This is a record of variants of a nanobody modelled against a bacterial EthD domain-containing protein, each built on the best design so far, called the parent. Every structure and every effect described here was computed by a structure prediction model, and none has been tested by experiment.

Target sequence: MIKRVSFLRRKEGMDREAFLAHWTGPHAAIVRQLPGLRGLRFGRVQSWTPEEAAWDGVGEVWFDSIEAAHEAFATEPYLAMLIADRKLFIGEAQSCFVEEQTVVPPPDGR
Starting nanobody, numbered sequentially along the chain: EVQLVESGGGLVQAGGSLRLSCVASGITLGGRMLAWYRQPPGNERDWVATILDRFTVYADSVKGRFTVSRDNAKNTLYLQMNSLEPEDTATYYCWDYENDIWGQGTLVTVSS

Predicted structure:
Amino acid sequence: MIKRVSFLRRKEGMDREAFLAHWTGPHAAIVRQLPGLRGLRFGRVQSWTPEEAAWDGVGEVWFDSIEAAHEAFATEPYLAMLIADRKLFIGEAQSCFVEEQTVVPPPDGR
Amino acid sequence: EVQLVESGGGLVQAGGSLRLSCVASGITLGGRMLAWYRQPPGNERDWVATILDRFTVYADSVKGRFTVSRDNAKNTLYLQMNSLEPEDTATYYCWDYENDIWGQGTLVTVSS
């Protein structure tokens, strides 16, 4: 099991609540159709000092492997839909794949 | 110049069906990513569905009941609404992703 983590900043001039609504609505509906998707989580970024928050959201998606993730994101029509949709709300994004190690289990499978 | 005009709204009893139309002018709908939104009375606009070519994704609240289709020859986007519920009462809008253009909306009222 592999996780892809994405840090997202909203498009310049976009209201933060509009960004979050689009991300969890129409964008999520496309991501949910990806073949091999094992999990999907959206995190609304919080900060110690809100005026210094660099990112608006953290997206997490699970697949069986990096290869499965690459195949999923390359699958039409989802590739074309995701490319078009991200232009509406994403200003900047950085992503990586992580192999997770649980040190203390999260509450009730969270 | 670019206009989207919704029609087909009206009063319908719960369990009924309606088909909404969105006619475009000034743009060609073929190959575009398009959406339906709705605004319940006193609330904000909610996303309903998105279409690119023949592929569609739906909000959970309408999945299995609503169907989006497109007739490129008539430059028209459709929303077929079946098994309507009072919670579906809203003004319905079509929207074009590329130009960020909205129609004027068409009111759907679903009575008990």

The site lay on helices of the target. Much of it was apolar: Pro26, Ala29, Ile30, Pro77, Ala80, Met81, Ala84 and Leu88. Polar and charged groups sat among these, notably Arg32, Gln33 and Asp85.

In the starting nanobody, Met33 in CDR1 packed on the target's Met81. In CDR2, Leu52 covered Ala80 and Met81, Phe55 lay on Pro77, and Val57 met Ala29 and Ile30. In CDR3, Trp95 and Tyr97 both packed on Leu88, and Tyr97 also hydrogen-bonded to Asp85. From the framework, Trp47 packed on Gly25, Pro26 and Ala29, while Asp60 formed a salt bridge with the target's Arg32. The binder's Lys63 sat near that same arginine, a like charge.

The first variant paired two CDR2 mutations, Leu52→Ile and Tyr58→Phe. It was predicted to bind much more weakly, and the parent was kept. Leu52 had packed on Ala80 and Met81, while Tyr58 made only slight contact with Ala29. The model could not place the variant reliably, so no new contacts could be read. Ile is as greasy as Leu but branched differently, which may have suited the site less; the share of each mutation was unknown.

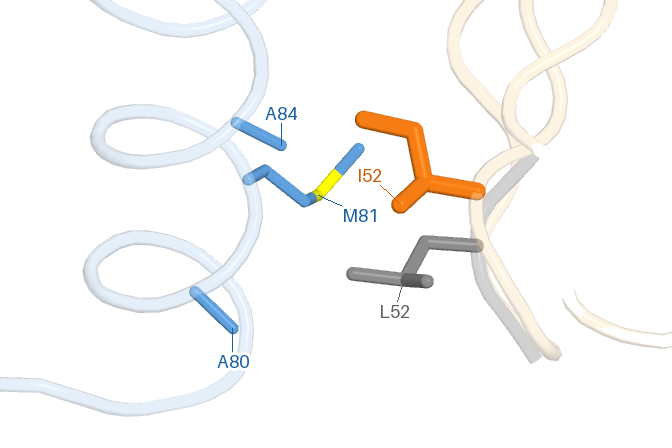
Leu52→Ile, with the old side chain in gray, the new one in orange and the target's Ala80, Met81 and Ala84 in blue. Dashes in these pictures mark polar contacts in a single prediction; the text goes by what most predictions agree on, which may be fewer bonds.

Next came a single mutation, Leu52→Glu. It was strongly disfavored by the calculation, and the parent stayed. Leu52 had covered Ala80 and Met81, and with Glu there the model found no dependable arrangement. The likely reason is that a negative charge gains nothing from these two apolar neighbors.

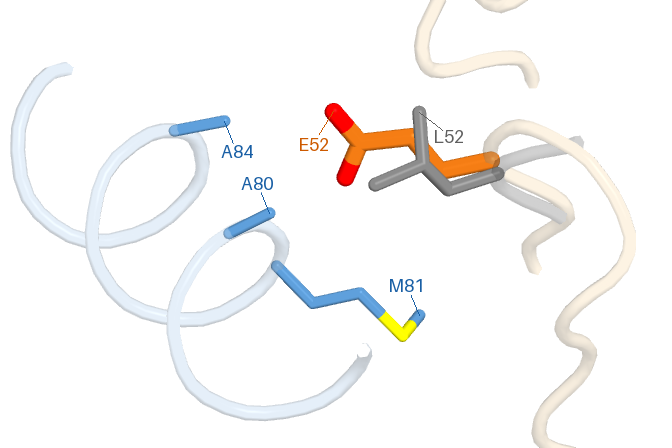
Leu52→Glu, laid onto the earlier design's pose, near the target's Ala80, Met81 and Ala84.

Position 52 was then tested with Leu52→Phe alone. Predicted binding was essentially unchanged, so the parent was retained. Phe52 still packed on Ala80 and Met81 and also reached Pro77. The larger aromatic ring was evidently tolerated, but the added contact brought no predicted gain.

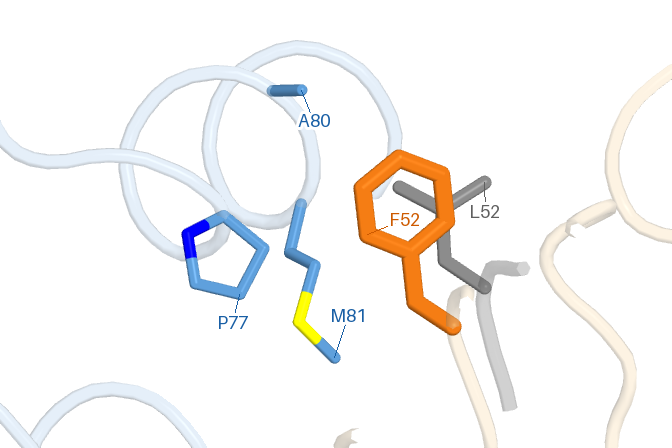
Leu52→Phe, with the target's Pro77, Ala80 and Met81.

Another variant joined Met33→Trp in CDR1 to Val57→Ile in CDR2. It was predicted to destabilize the complex severely, and the parent was not replaced. Met33 had packed on Met81, and Val57 on Ala29 and Ile30; neither new side chain could be located with confidence. Both replacements are larger, so crowding is a plausible cause, though the pair does not show which residue was responsible.

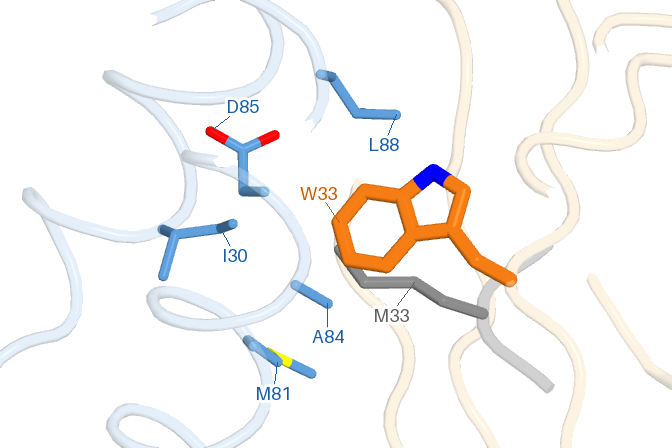
Met33→Trp, with the target's Ile30, Met81, Ala84, Asp85 and Leu88.

Leu52→Thr in CDR2 was combined with Tyr97→Phe in CDR3. Predicted binding was greatly diminished, and the parent carried on. Leu52 had packed on Ala80 and Met81; Tyr97 had packed on Leu88 and hydrogen-bonded to Asp85. No trustworthy pose emerged. Thr offers less apolar surface than Leu, and Phe lacks the hydroxyl of Tyr, so either loss could have contributed.

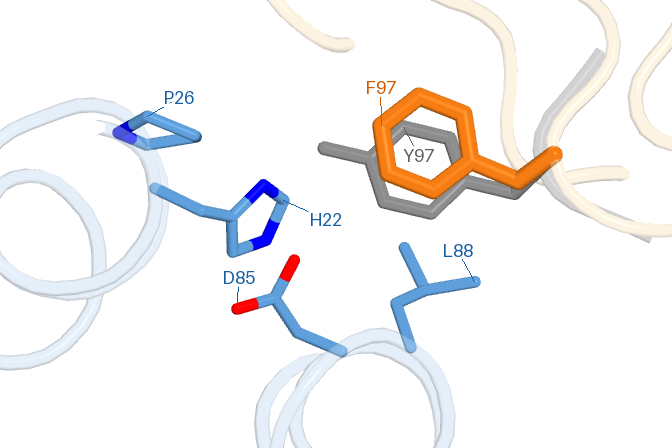
Tyr97→Phe, laid onto the earlier design's pose, near the target's His22, Pro26, Asp85 and Leu88.

Two CDR2 mutations followed together, Thr50→Asp and Leu52→Phe. The calculation disfavored them heavily, leaving the parent in place. Thr50 had only grazed Pro26 and Met81, and Leu52 had covered Ala80 and Met81. The variant's pose was too uncertain to interpret. Since Phe52 alone had been neutral, suspicion falls on Asp50, whose charge would sit near apolar Pro26 and Met81.

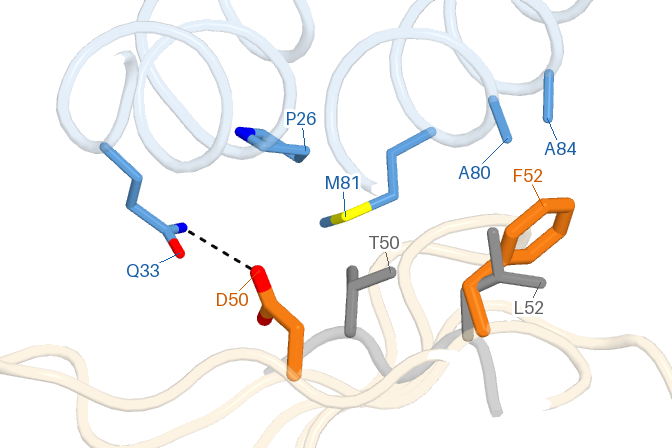
Leu52→Phe and Thr50→Asp, with the target's Pro26, Gln33, Ala80, Met81 and Ala84.

Leu52→Phe was also paired with Phe55→Trp, again in CDR2. This variant was predicted to bind more weakly, and the parent remained. Before the change, Leu52 lay on Ala80 and Met81 and Phe55 on Pro77; afterward, neither position had a reliable placement. With Phe52 neutral by itself, the larger Trp55 is the likelier source of the loss, unless the two bulky rings interfered with each other.

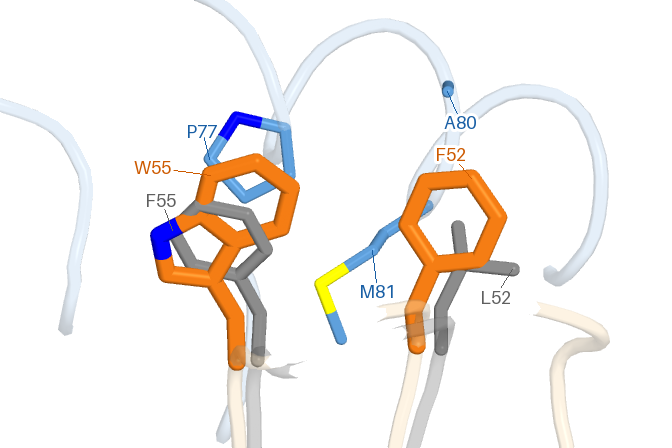
Leu52→Phe and Phe55→Trp, with the target's Pro77, Ala80 and Met81.

The next pair was Leu52→Val and Tyr58→Val. It was predicted to weaken binding by a wide margin, so the parent did not change. Leu52's packing on Ala80 and Met81 and Tyr58's light touch on Ala29 could not be traced in the variant, for want of a credible pose. Both side chains became smaller, which may have left the apolar surface less well covered.

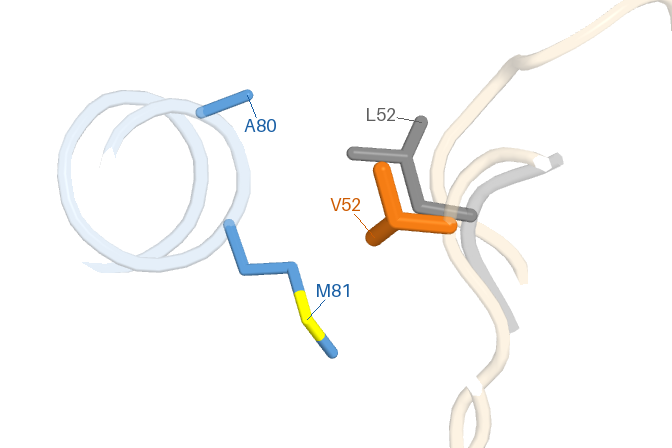
Leu52→Val, with the target's Ala80 and Met81.

In CDR3, Glu98→Ser was made alone. It was predicted to bind more tightly, and this variant became the new parent. Neither Glu98 nor Ser98 held a steady contact with the target. The visible change was elsewhere: Phe55 now also packed on Gln33 and Tyr78. Removing a negative charge may have helped indirectly, but the contacts do not show how.

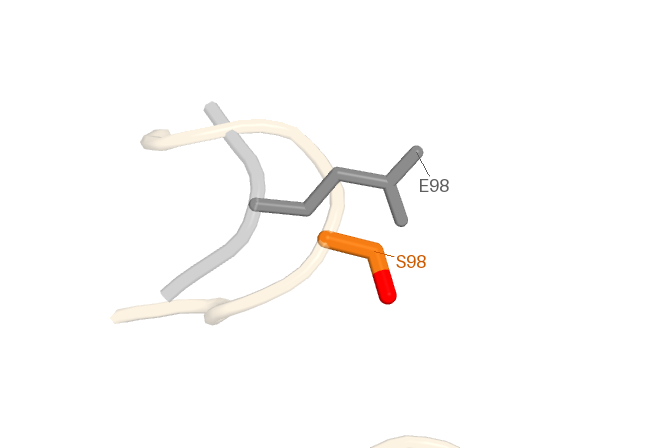
Glu98→Ser, with no target residue close enough to be drawn.

On this parent, Phe55→Trp was combined with Tyr97→Asp. The complex was predicted to be strongly destabilized, and the Ser98 parent was kept. Phe55 had packed on Gln33, Pro77, Tyr78 and Met81, and Tyr97 on Leu88. The model settled on no clear pose for the pair. Asp97 would put a charge where an aromatic ring had met apolar Leu88, a plausible cost alongside that of the larger Trp55.

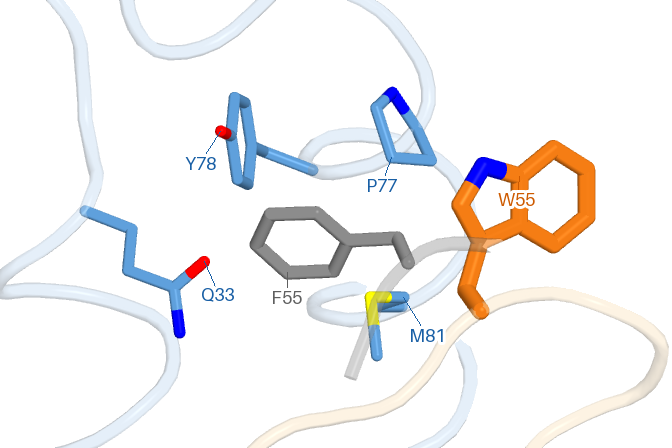
Phe55→Trp, with the target's Gln33, Pro77, Tyr78 and Met81.

Asp53→Gly, in CDR2, was tried singly. It was predicted to diminish binding, so the parent stood. Position 53 had no steady contact with the target before or after the mutation. The contacts therefore leave the loss unexplained.

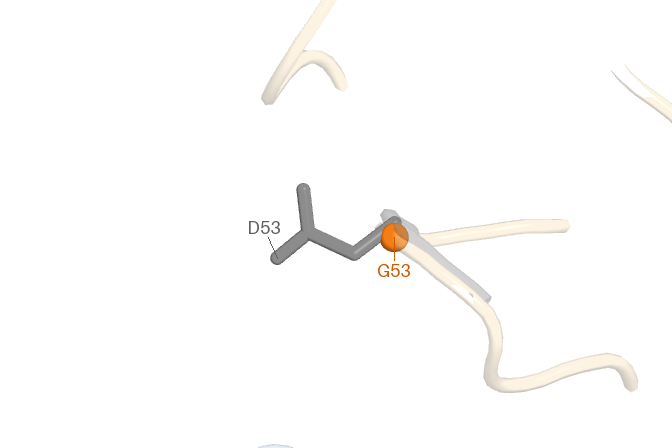
Asp53→Gly, with no target residue close enough to be drawn.

Leu34→Ile in CDR1 and Phe55→Val in CDR2 were then introduced together. The calculation strongly favored them, and the variant became the parent. Residue 34 did not touch the target in either form. Val55 kept Pro77, Tyr78 and Met81 but gave up Gln33, which Val57 now met, while Leu52 and Asp53 both gained packing on Pro77. A smaller residue at 55 may have let its neighbors come closer, but Ile34 was never tested apart from it.

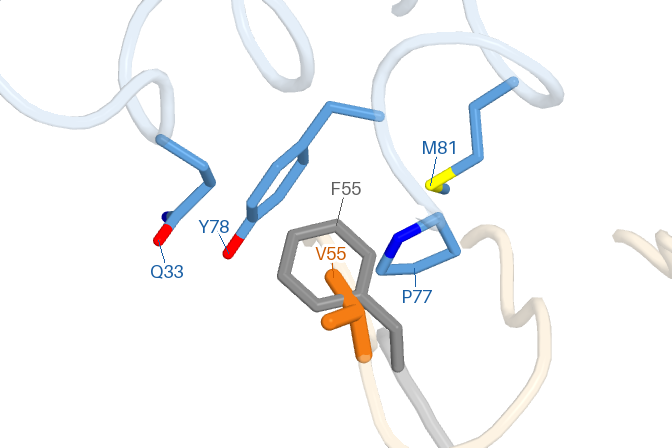
Phe55→Val, with the target's Gln33, Pro77, Tyr78 and Met81.

Two neighboring CDR1 mutations came next, Gly31→Asp and the binder's own Arg32→Ser. Together they were predicted to boost binding, and the variant was carried forward as the parent. Neither position contacted the target before or after, though Met33 beside them gained packing on Ala84. The pair made the loop more negative, but whether that charge shift mattered is unclear.

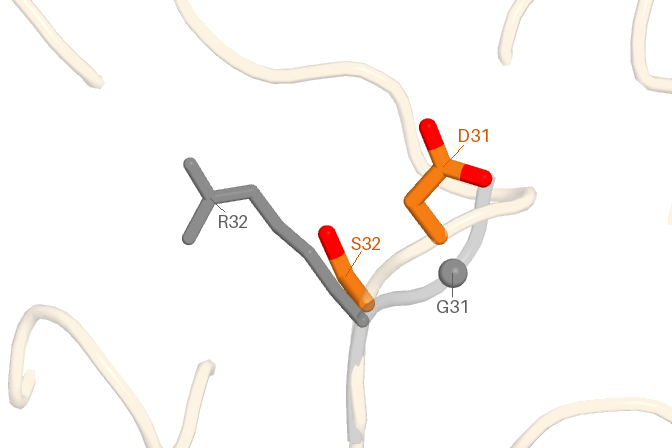
Gly31→Asp and Arg32→Ser in the binder, with no target residue close enough to be drawn.

Leu52→Met was joined to Tyr97→Ser. This variant was predicted to bind more weakly, and the parent was unchanged. Met52 held Ala80 and Met81 but lost Pro77; Ser97 still touched Leu88, and Met33 gained Asp85. Ser is much smaller than Tyr and has no ring, so it probably covered Leu88 less fully, though Met52 may share the blame.

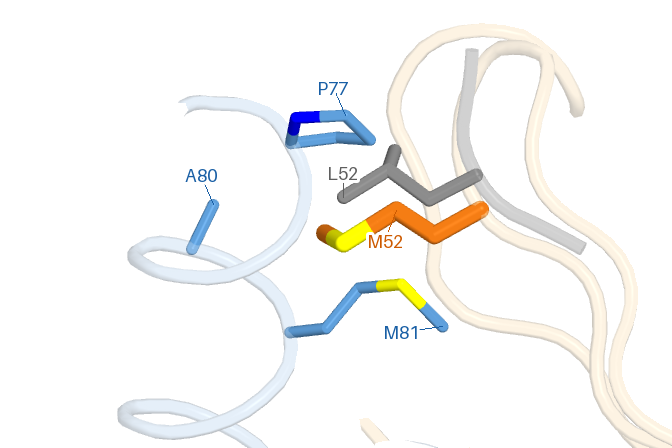
Leu52→Met, with the target's Pro77, Ala80 and Met81.

Val55→Phe and Val57→Leu were made together in CDR2. They were predicted to bind far more weakly, so the parent persisted. Val55 had packed on Pro77, Tyr78 and Met81, and Val57 on Ala29 and Ile30, but the variant's own contacts could not be resolved. Both side chains grew, and the extra bulk may not have fitted this parent.

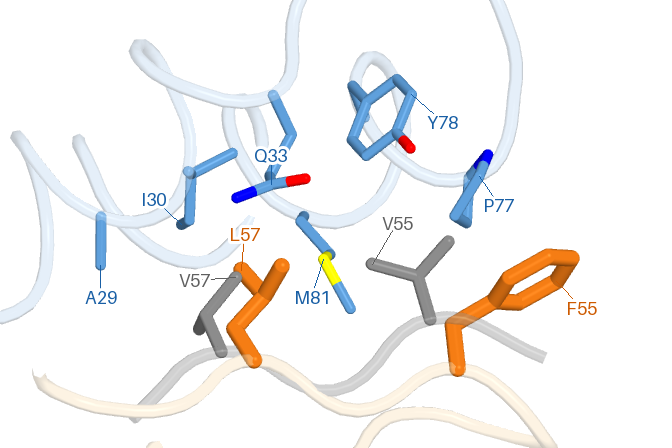
Val57→Leu and Val55→Phe, with the target's Ala29, Ile30, Gln33, Pro77, Tyr78 and Met81.

Met33→Thr was paired with Asp53→Lys. A large loss of binding was predicted, and the parent held. Met33 had packed on Met81 and Ala84, and Asp53 on Pro77; no firm pose replaced them. Thr is smaller and more polar than Met, which suits apolar neighbors less, while Lys53 reversed a charge. Their effects remain entangled.

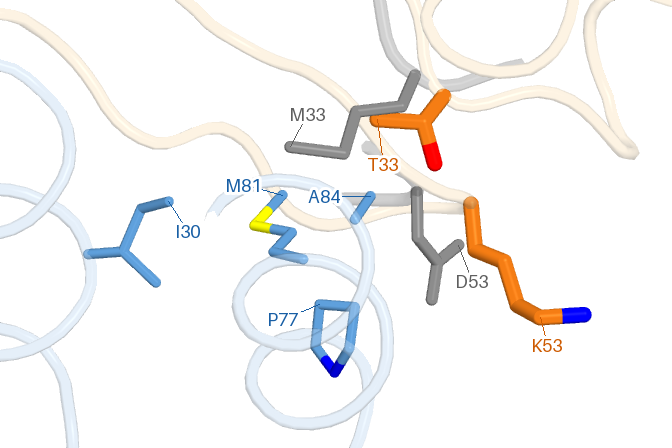
Met33→Thr and Asp53→Lys, with the target's Ile30, Pro77, Met81 and Ala84.

Asp53→Lys was also combined with Val55→Phe. The calculation disfavored this variant by a large margin, and the parent was again retained. Lys53 lost the contact with Pro77, and Phe55 kept only Pro77, without Tyr78 or Met81. Met33 also lost Ala84, and Leu52 lost Pro77. Tyr97 gained packing and a hydrogen bond on Asp85, which evidently did not compensate for the apolar packing given up.

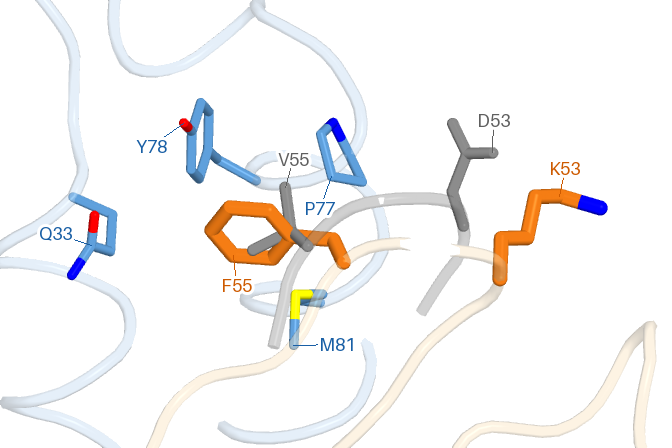
Val55→Phe and Asp53→Lys, with the target's Gln33, Pro77, Tyr78 and Met81.

The best design overall was thus the parent carrying Gly31→Asp, Arg32→Ser, Leu34→Ile, Phe55→Val and Glu98→Ser, predicted to bind far more tightly than the starting nanobody.

Final nanobody: EVQLVESGGGLVQAGGSLRLSCVASGITLGDSMIAWYRQPPGNERDWVATILDRVTVYADSVKGRFTVSRDNAKNTLYLQMNSLEPEDTATYYCWDYSNDIWGQGTLVTVSS

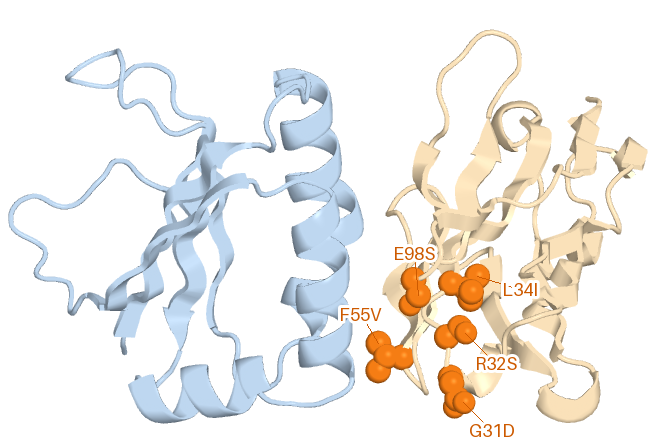
The whole final complex, with the target in pale blue, the binder in pale orange and the side chains that differ from the start as orange spheres.

The predictions favor a binder that lays modest apolar side chains along this helical surface. At position 52, Leu served well against Pro77, Ala80 and Met81; Phe was tolerated alone, Glu was clearly disfavored, and Ile, Val, Thr and Met appeared only in losing pairs. At 55, Val was part of the most favored pair, and both pairs that restored Phe lost heavily. Trp55 also fared badly in each pair that carried it.

Val57 against Ala29 and Ile30, and Met33 against Met81 and Ala84, are best left alone, although their replacements were never tested singly. Tyr97 deserves the same caution: Phe, Asp and Ser all came in losing pairs, and an aromatic residue there suits Leu88. Trp47, Trp95 and Asp60, the last paired with the target's Arg32, stayed in contact throughout the favored designs and were never varied.

Asp53 is worth keeping, since Gly was disfavored alone and Lys in two pairs. New charge facing the apolar patch is best avoided, as Glu52 showed most directly. Away from the contacts, Ser98 was favored by itself, and Asp31 with Ser32 as a pair, so residues that never touch the target can still matter, for reasons these models leave open.